Q: The target is a GT2 family glycosyltransferase from Ligilactobacillus.

Target sequence: MVKVSIGVPVYNVEVYLRECLDSIMNQTFKDFEVIMVDNGSTDNSFNICQEYVARDKRFKLIHQENKGLAGARNTCLKYMHSEYTTWIDSDDVVNNNYLERLLTVQAETGADIVKY

Starting nanobody, numbered sequentially along its chain: QVQLVESGGGLVQPGGSLRLSCAASGRPLSSEYILNAAWFRQAPGQGLEAVAVIIISDGRIYYADSVKGRFTISRDNSKNTLYLQMNSLRAEDTAVYYCAAQERGSLVLDYWGQGTLVTVSS

Predicted complex (target, then binder):
Amino acid sequence: MVKVSIGVPVYNVEVYLRECLDSIMNQTFKDFEVIMVDNGSTDNSFNICQEYVARDKRFKLIHQENKGLAGARNTCLKYMHSEYTTWIDSDDVVNNNYLERLLTVQAETGADIVKY
Amino acid sequence: QVQLVESGGGLVQPGGSLRLSCAASGRPLSSEYILNAAWFRQAPGQGLEAVAVIIISDGRIYYADSVKGRFTISRDNSKNTLYLQMNSLRAEDTAVYYCAAQERGSLVLDYWGQGTLVTVSS
């Protein structure tokens, strides 16, 4: 069981998605999984997601028809089981120490890492 | 479960064409069992690249930008076979090509072939 589950809802973000997923893959903290939910994309987002599944076993992918952001997050939650959970928007880029910093804040405050 | 066997690789000159085949056995490449089927490639010293993907249930197809307009993924349900037609081949297309499939309900690519080598060289 990994330490952190990262939920990444995906819908028509082909322009941003590689940069986002690279920033996750290159994290200095390594003990995580990524649950990507393709929410019925019509652009190349699904193919991009599959490429990361093939490259790195921490990346996992579910395909579904579009159920809105909340629906995609609900789907992620069905498969997330780890001590901590967090969310990264598929059009964002995170610093390579992002997970280390979140876990440091959790240790100092006792808060669970949950982001809507 | 599903076994995938690629064929059709070989040596070809730049500008040439090849057709790769991926014969599936065990179960059909149908929407009851398979979410998507894909061709990947790996050049020496490089990571795997997703070349083309087809979503079985609705037929949506995705191509890597590097191959759009030159490669065509297709399948023949009667032969349970996935194809990759590669036209206008370039030296940078030199790689081992893999067929892969994601089982319906799975989060990962469950089935992989052993690969077929394509060499584009004059």

A: All structures and outcomes here are predictions, not measurements, and real binding may differ.

Q: The first candidate pairs I55L with S106K. Binder I55, in CDR2, rests against target F46 and H63, while S106, in CDR3, grazes target L61. Do these mutations make the binder stickier?

A: No, it is predicted to be far less sticky, with no reliable binding pose. Either mutation could be responsible.

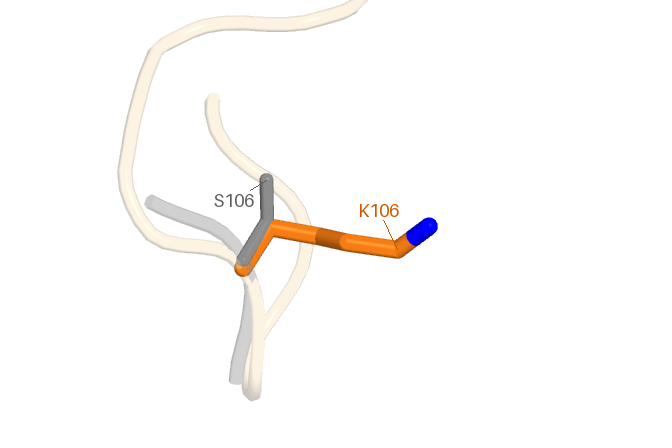
S106K is laid onto the earlier design's pose, with the old side chain gray and the new one orange; target residues, blue in close-ups, are too distant to appear. These views use one predicted model apiece and draw its polar contacts as dashes; only those that persist from model to model count as bonds in the text.

Q: Rate E103R with L107P, both in CDR3. E103 has no stable contact, while L107 lies against target K60, I62 and Y79 and shares a backbone hydrogen bond with target L61.

A: Very harmful, most likely: the prediction finds no convincing complex. Proline lacks a backbone NH and could disrupt the pairing with L61, though E103R may contribute.

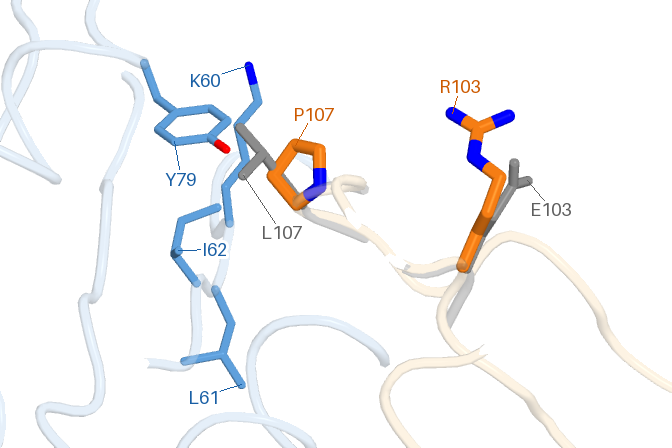
L107P and E103R are shown with target K60, L61, I62 and Y79.

Q: I'm tempted to drop D58S, since this CDR2 aspartate makes no lasting target contact. Would I miss a better binder?

A: Yes, keep it; it is predicted to bind better and becomes the working design. Serine makes no lasting contact either, but binder R60 now leans on target T42, so the benefit may be indirect.

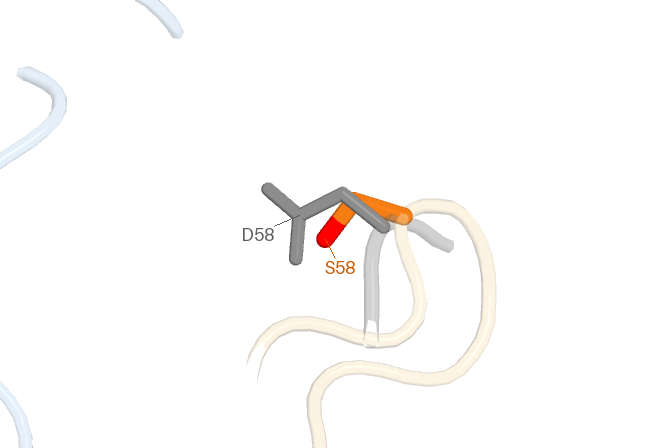
D58S is shown with no target residue near enough to draw.

Q: Binder R60 touches target T42 and hydrogen-bonds to its backbone, and L107 sits against target K60, I62 and Y79. Say whether R60Y with L107W raises binding.

A: It doesn't; predicted binding falls sharply, and no dependable pose emerges. Tryptophan may be too bulky there, or the arginine's bond may be missed.

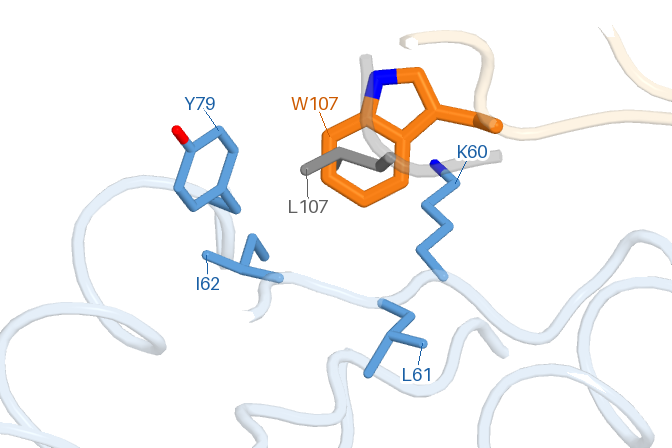
L107W is shown with target K60, L61, I62 and Y79.

Q: Evaluate Y62S with L109R. In CDR2, Y62 bonds to the backbone of target S41 and contacts D43, F46 and N47. In CDR3, L109 meets target Q50, V53 and A54.

A: Predicted affinity decreases greatly, leaving the binder's placement uncertain. Removing an aromatic ring and putting a charge against a largely nonpolar helix patch could both be costly.

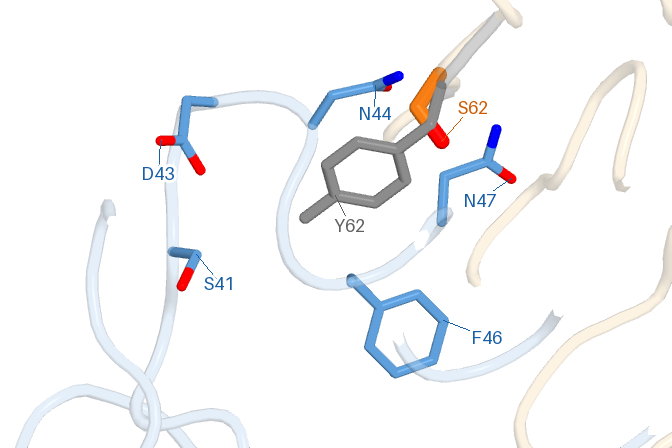
Y62S is laid onto the earlier pose beside target S41, D43, F46 and N47.

Q: Does I55H with Y62Q make the binder stickier? Both original residues touch target F46, and I55 also reaches target H63.

A: No, much less sticky in the prediction, which settles on no clear pose. Two more polar side chains plausibly make a poor cover for the phenylalanine.

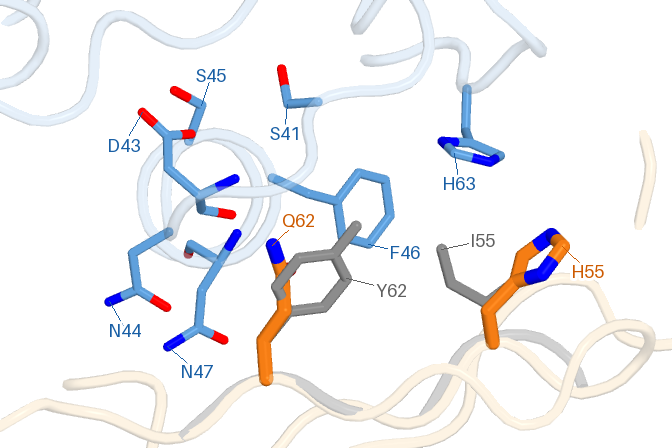
Y62Q and I55H are laid onto the earlier pose near target S41, F46, N47 and H63.

Q: Rate L107I alone, at the leucine that lies against target K60, I62 and Y79.

A: Harmful, by the prediction. Isoleucine keeps those contacts and the backbone bond to target L61, but binder V108 loses target V53. Branching closer to the backbone may nudge the loop out of place.

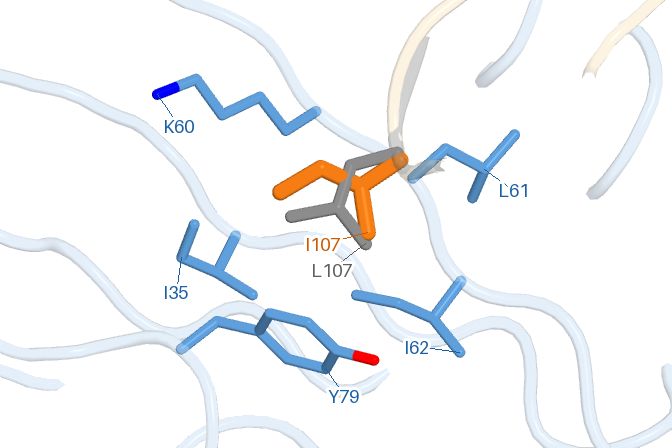
L107I is shown with target I35, K60, L61, I62 and Y79.

Q: In the binder's CDR2, V53 touches target F46, and I55 touches F46 and H63. Would dropping V53T with I55V mean missing a better binder?

A: Yes, predicted binding improves, and both mutations join D58S in the working design. T53 still meets F46 and adds hydrogen bonds to target N47 and Q50, while V55 keeps only H63. Threonine has valine's shape plus a hydroxyl, which may suit those amides, although neither mutation is tested alone.

Nearby, binder A50 trades its backbone bond to N47 for packing, Y62 stops resting on target D43 and N47, and binder D65 approaches the like-charged target E14.

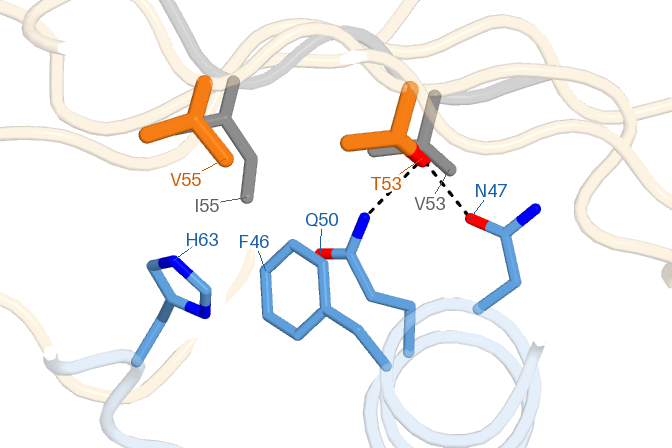
V53T and I55V are shown with target F46, N47, Q50 and H63.

Q: Say whether L107M raises binding, again replacing the leucine beside target K60, I62 and Y79.

A: It doesn't; predicted binding is flat, so leucine stays. Methionine preserves those contacts and the backbone bond to target L61, probably because it is flexible, nonpolar and similar in size.

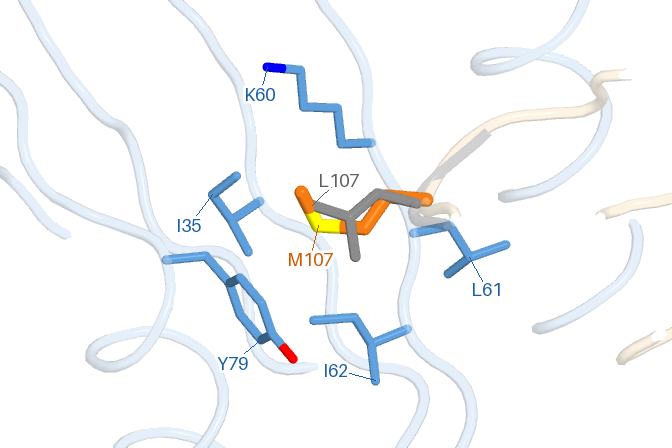
L107M is shown with target I35, K60, L61, I62 and Y79.

Q: Evaluate the effect of V55S on affinity. This valine rests on target H63.

A: Computed affinity decreases steeply. Serine holds no steady contact, and two hydrogen bonds to the target backbone disappear: binder Y62 to S41, and binder Q102 to L61. Nonpolar bulk at 55 seems to help seat both CDR2 and CDR3.

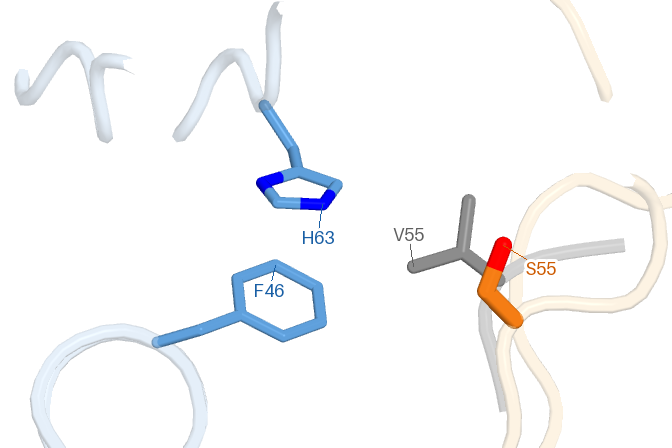
V55S is shown with target F46 and H63.

Q: Binder L107 contacts target K60, I62 and Y79, and V108 contacts target V53. Does L107I with V108L make the binder stickier?

A: No, it is expected to be far less sticky. I107 retains its partners and binder L109 gains target A54, but L108 only skims target V53, K57, F59 and K60. L107I alone costs less in an earlier background, so a poor fit at 108 may add to the damage.

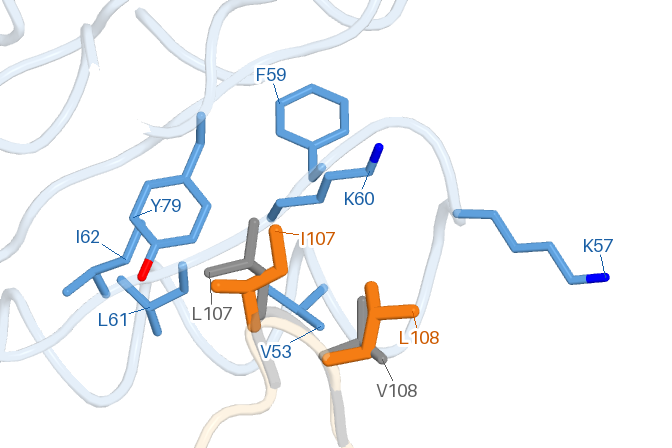
L107I and V108L are shown with target V53, K57, F59, K60, I62 and Y79.

Q: Rate S58D with R60K. Binder S58 brushes target E65, and R60 now bonds to the backbone of target S41.

A: Neutral, according to the prediction, so neither is kept. D58 sits near the like charge of E65, and the new lysine only grazes E65 instead of bonding to S41. Binder Y62 gains a backbone hydrogen bond to target N47, which may compensate.

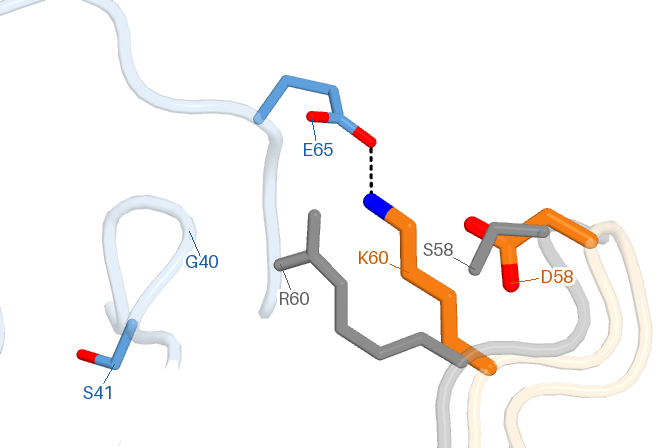
R60K and S58D are shown with target G40, S41 and E65.

Q: I'm tempted to drop V55Q with Y62S. V55 touches target H63, while Y62 covers target F46 and bonds to S41. Would I miss a better binder?

A: No, drop it; predicted binding declines sharply. Q55 still reaches H63, but S62 touches only target N47, and binder L109 loses target V53. Uncovering F46 is one plausible cause.

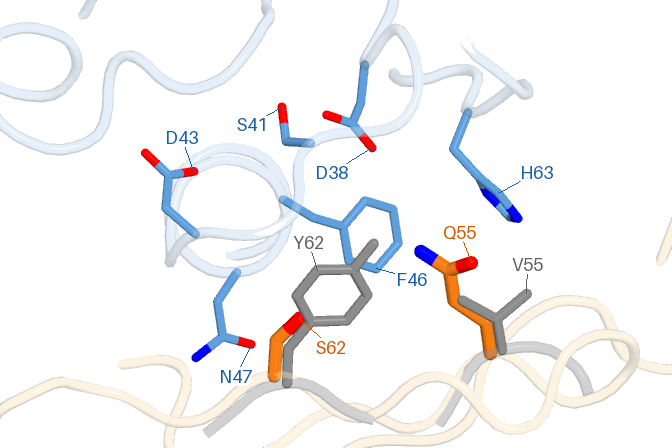
Y62S and V55Q are shown with target S41, F46, N47 and H63.

Q: Binder R60 and Y62 both bond to the backbone of target S41, and Y62 also meets F46. Say whether R60T with Y62R raises binding.

A: It doesn't; it greatly lowers modelled binding, and no trustworthy pose remains. Arginine may be a poor substitute for the ring beside F46, and both bonds to S41 are at risk.

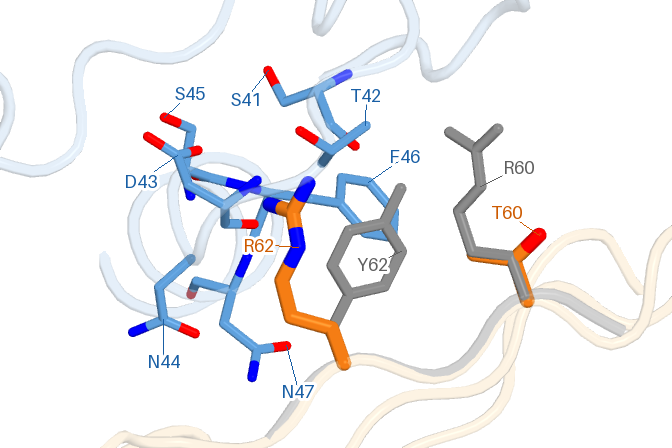
Y62R and R60T are laid onto the earlier pose near target S41, T42, D43 and F46.

Q: Evaluate T53F with Y62E. Both binder residues touch target F46, with T53 bonding to target N47 and Q50, and Y62 to S41.

A: Predicted affinity decreases greatly, without a well-defined complex. Phenylalanine cannot make threonine's bonds and may crowd the helix, while glutamate could be repelled by target D43.

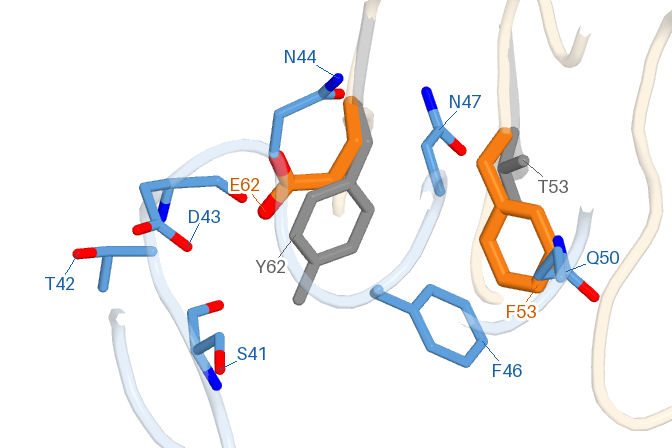
Y62E and T53F are laid onto the earlier pose near target S41, D43, F46, N47 and Q50.

Q: Does L35D with V55I make the binder stickier? L35, in CDR1, has no consistent contact, and V55 touches target H63.

A: Yes, stickier in the prediction, and both enter the working design. The restored I55 spans target F46 and H63, D35 just brushes H63, and binder L109 gains target Q50 and A54. Isoleucine's extra carbon may improve the cover over F46, but its effect cannot be separated from that of L35D.

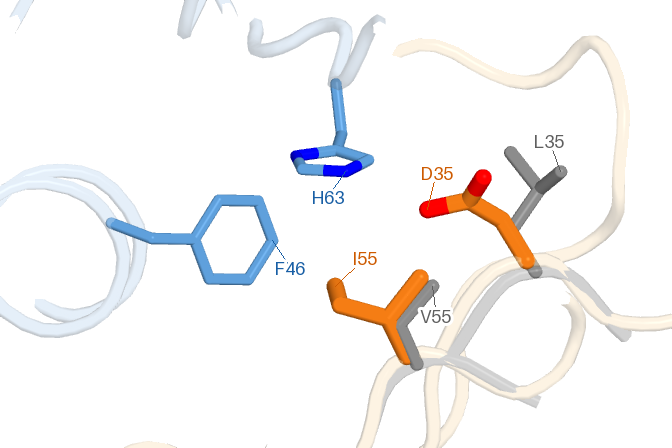
V55I and L35D are shown with target F46 and H63.

Q: Rate Y62L, replacing the tyrosine that lies on target F46 and bonds to S41.

A: Neutral, most likely; predicted binding is similar, so tyrosine stays. Leucine contacts target T42 and F46 and makes a backbone hydrogen bond to N47. Binder Q102 gains a bond to target Q50, while framework F40 loses target A54 and L48 loses its bond to target R55. Covering F46 seems to matter more than having tyrosine's hydroxyl.

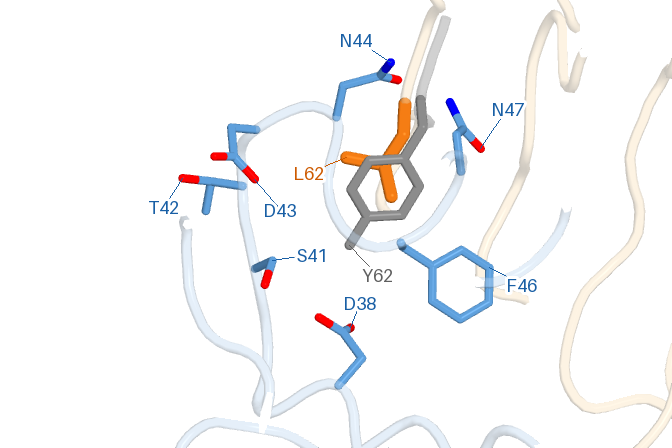
Y62L is shown with target S41, T42, F46 and N47.

Q: Binder N36, in CDR1, touches target F46 and bonds to Q50, and L109 lies on target Q50, V53 and A54. Would dropping N36P with L109V cost me a better binder?

A: No, drop it; computed binding declines. P36 only grazes F46 and Q50, V109 scarcely reaches Q50 and V53, and binder Q102 loses its bond to target L61. Binder T53 gains a bond to Q50, but the new side chains may be too short to fit the helix snugly.

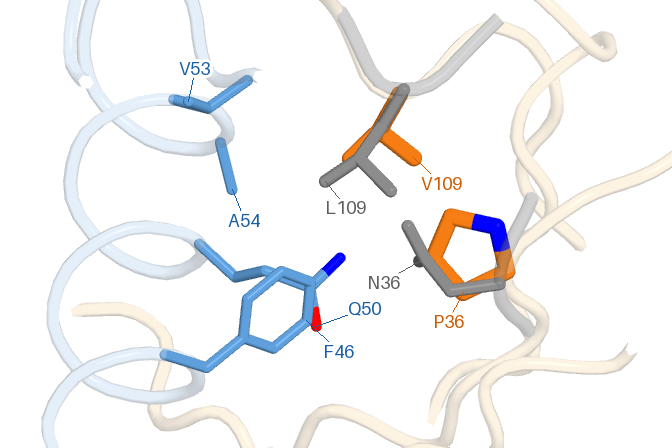
L109V and N36P are shown with target F46, Q50, V53 and A54.

Q: Evaluate N36G with G105D. N36 engages target F46 and Q50, while G105, in CDR3, has no regular partner.

A: Predicted affinity decreases. Neither new residue holds a target contact, and binder Q102 again loses its bond to target L61. Losing the asparagine side chain is a likely cause, though G105D could also alter the loop.

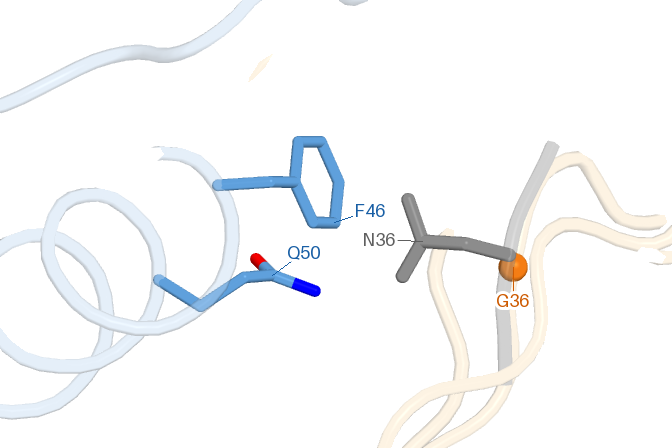
N36G is shown with target F46 and Q50.

Q: Which design ranks highest overall?

A: The working design with L35D, V53T and D58S, and isoleucine back at 55, is predicted to bind far better than the start, with a confidently modelled interface.

Its sequence: QVQLVESGGGLVQPGGSLRLSCAASGRPLSSEYIDNAAWFRQAPGQGLEAVATIIISSGRIYYADSVKGRFTISRDNSKNTLYLQMNSLRAEDTAVYYCAAQERGSLVLDYWGQGTLVTVSS

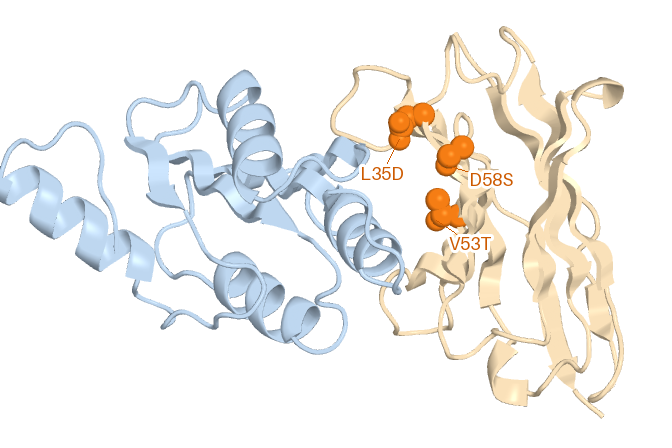
The whole final complex is shown with the target pale blue, the binder pale orange and side chains that differ from the start as orange spheres.

Q: What does this target want from a binder?

A: The predictions favor nonpolar cover around target F46, with hydrogen bonds alongside. On the binder, that means isoleucine or perhaps valine at 55, tyrosine or leucine at 62, and the small polar T53 and N36 bonding to target N47 and Q50.

In CDR3, they favor leucine or methionine at 107 against target K60, I62 and Y79, with its backbone paired to target L61, which binder Q102 also bonds. Binder V108 and L109, helped by framework F40 and W112, cover the target helix around Q50, V53 and A54.

The clearest things to avoid are serine at 55 and isoleucine at 107, each predicted to weaken binding alone. Serine, glutamine or charged residues at 62, proline or tryptophan at 107, and the replacements tried at 36, 108 and 109 also look unfavorable, though that evidence comes only from paired mutations.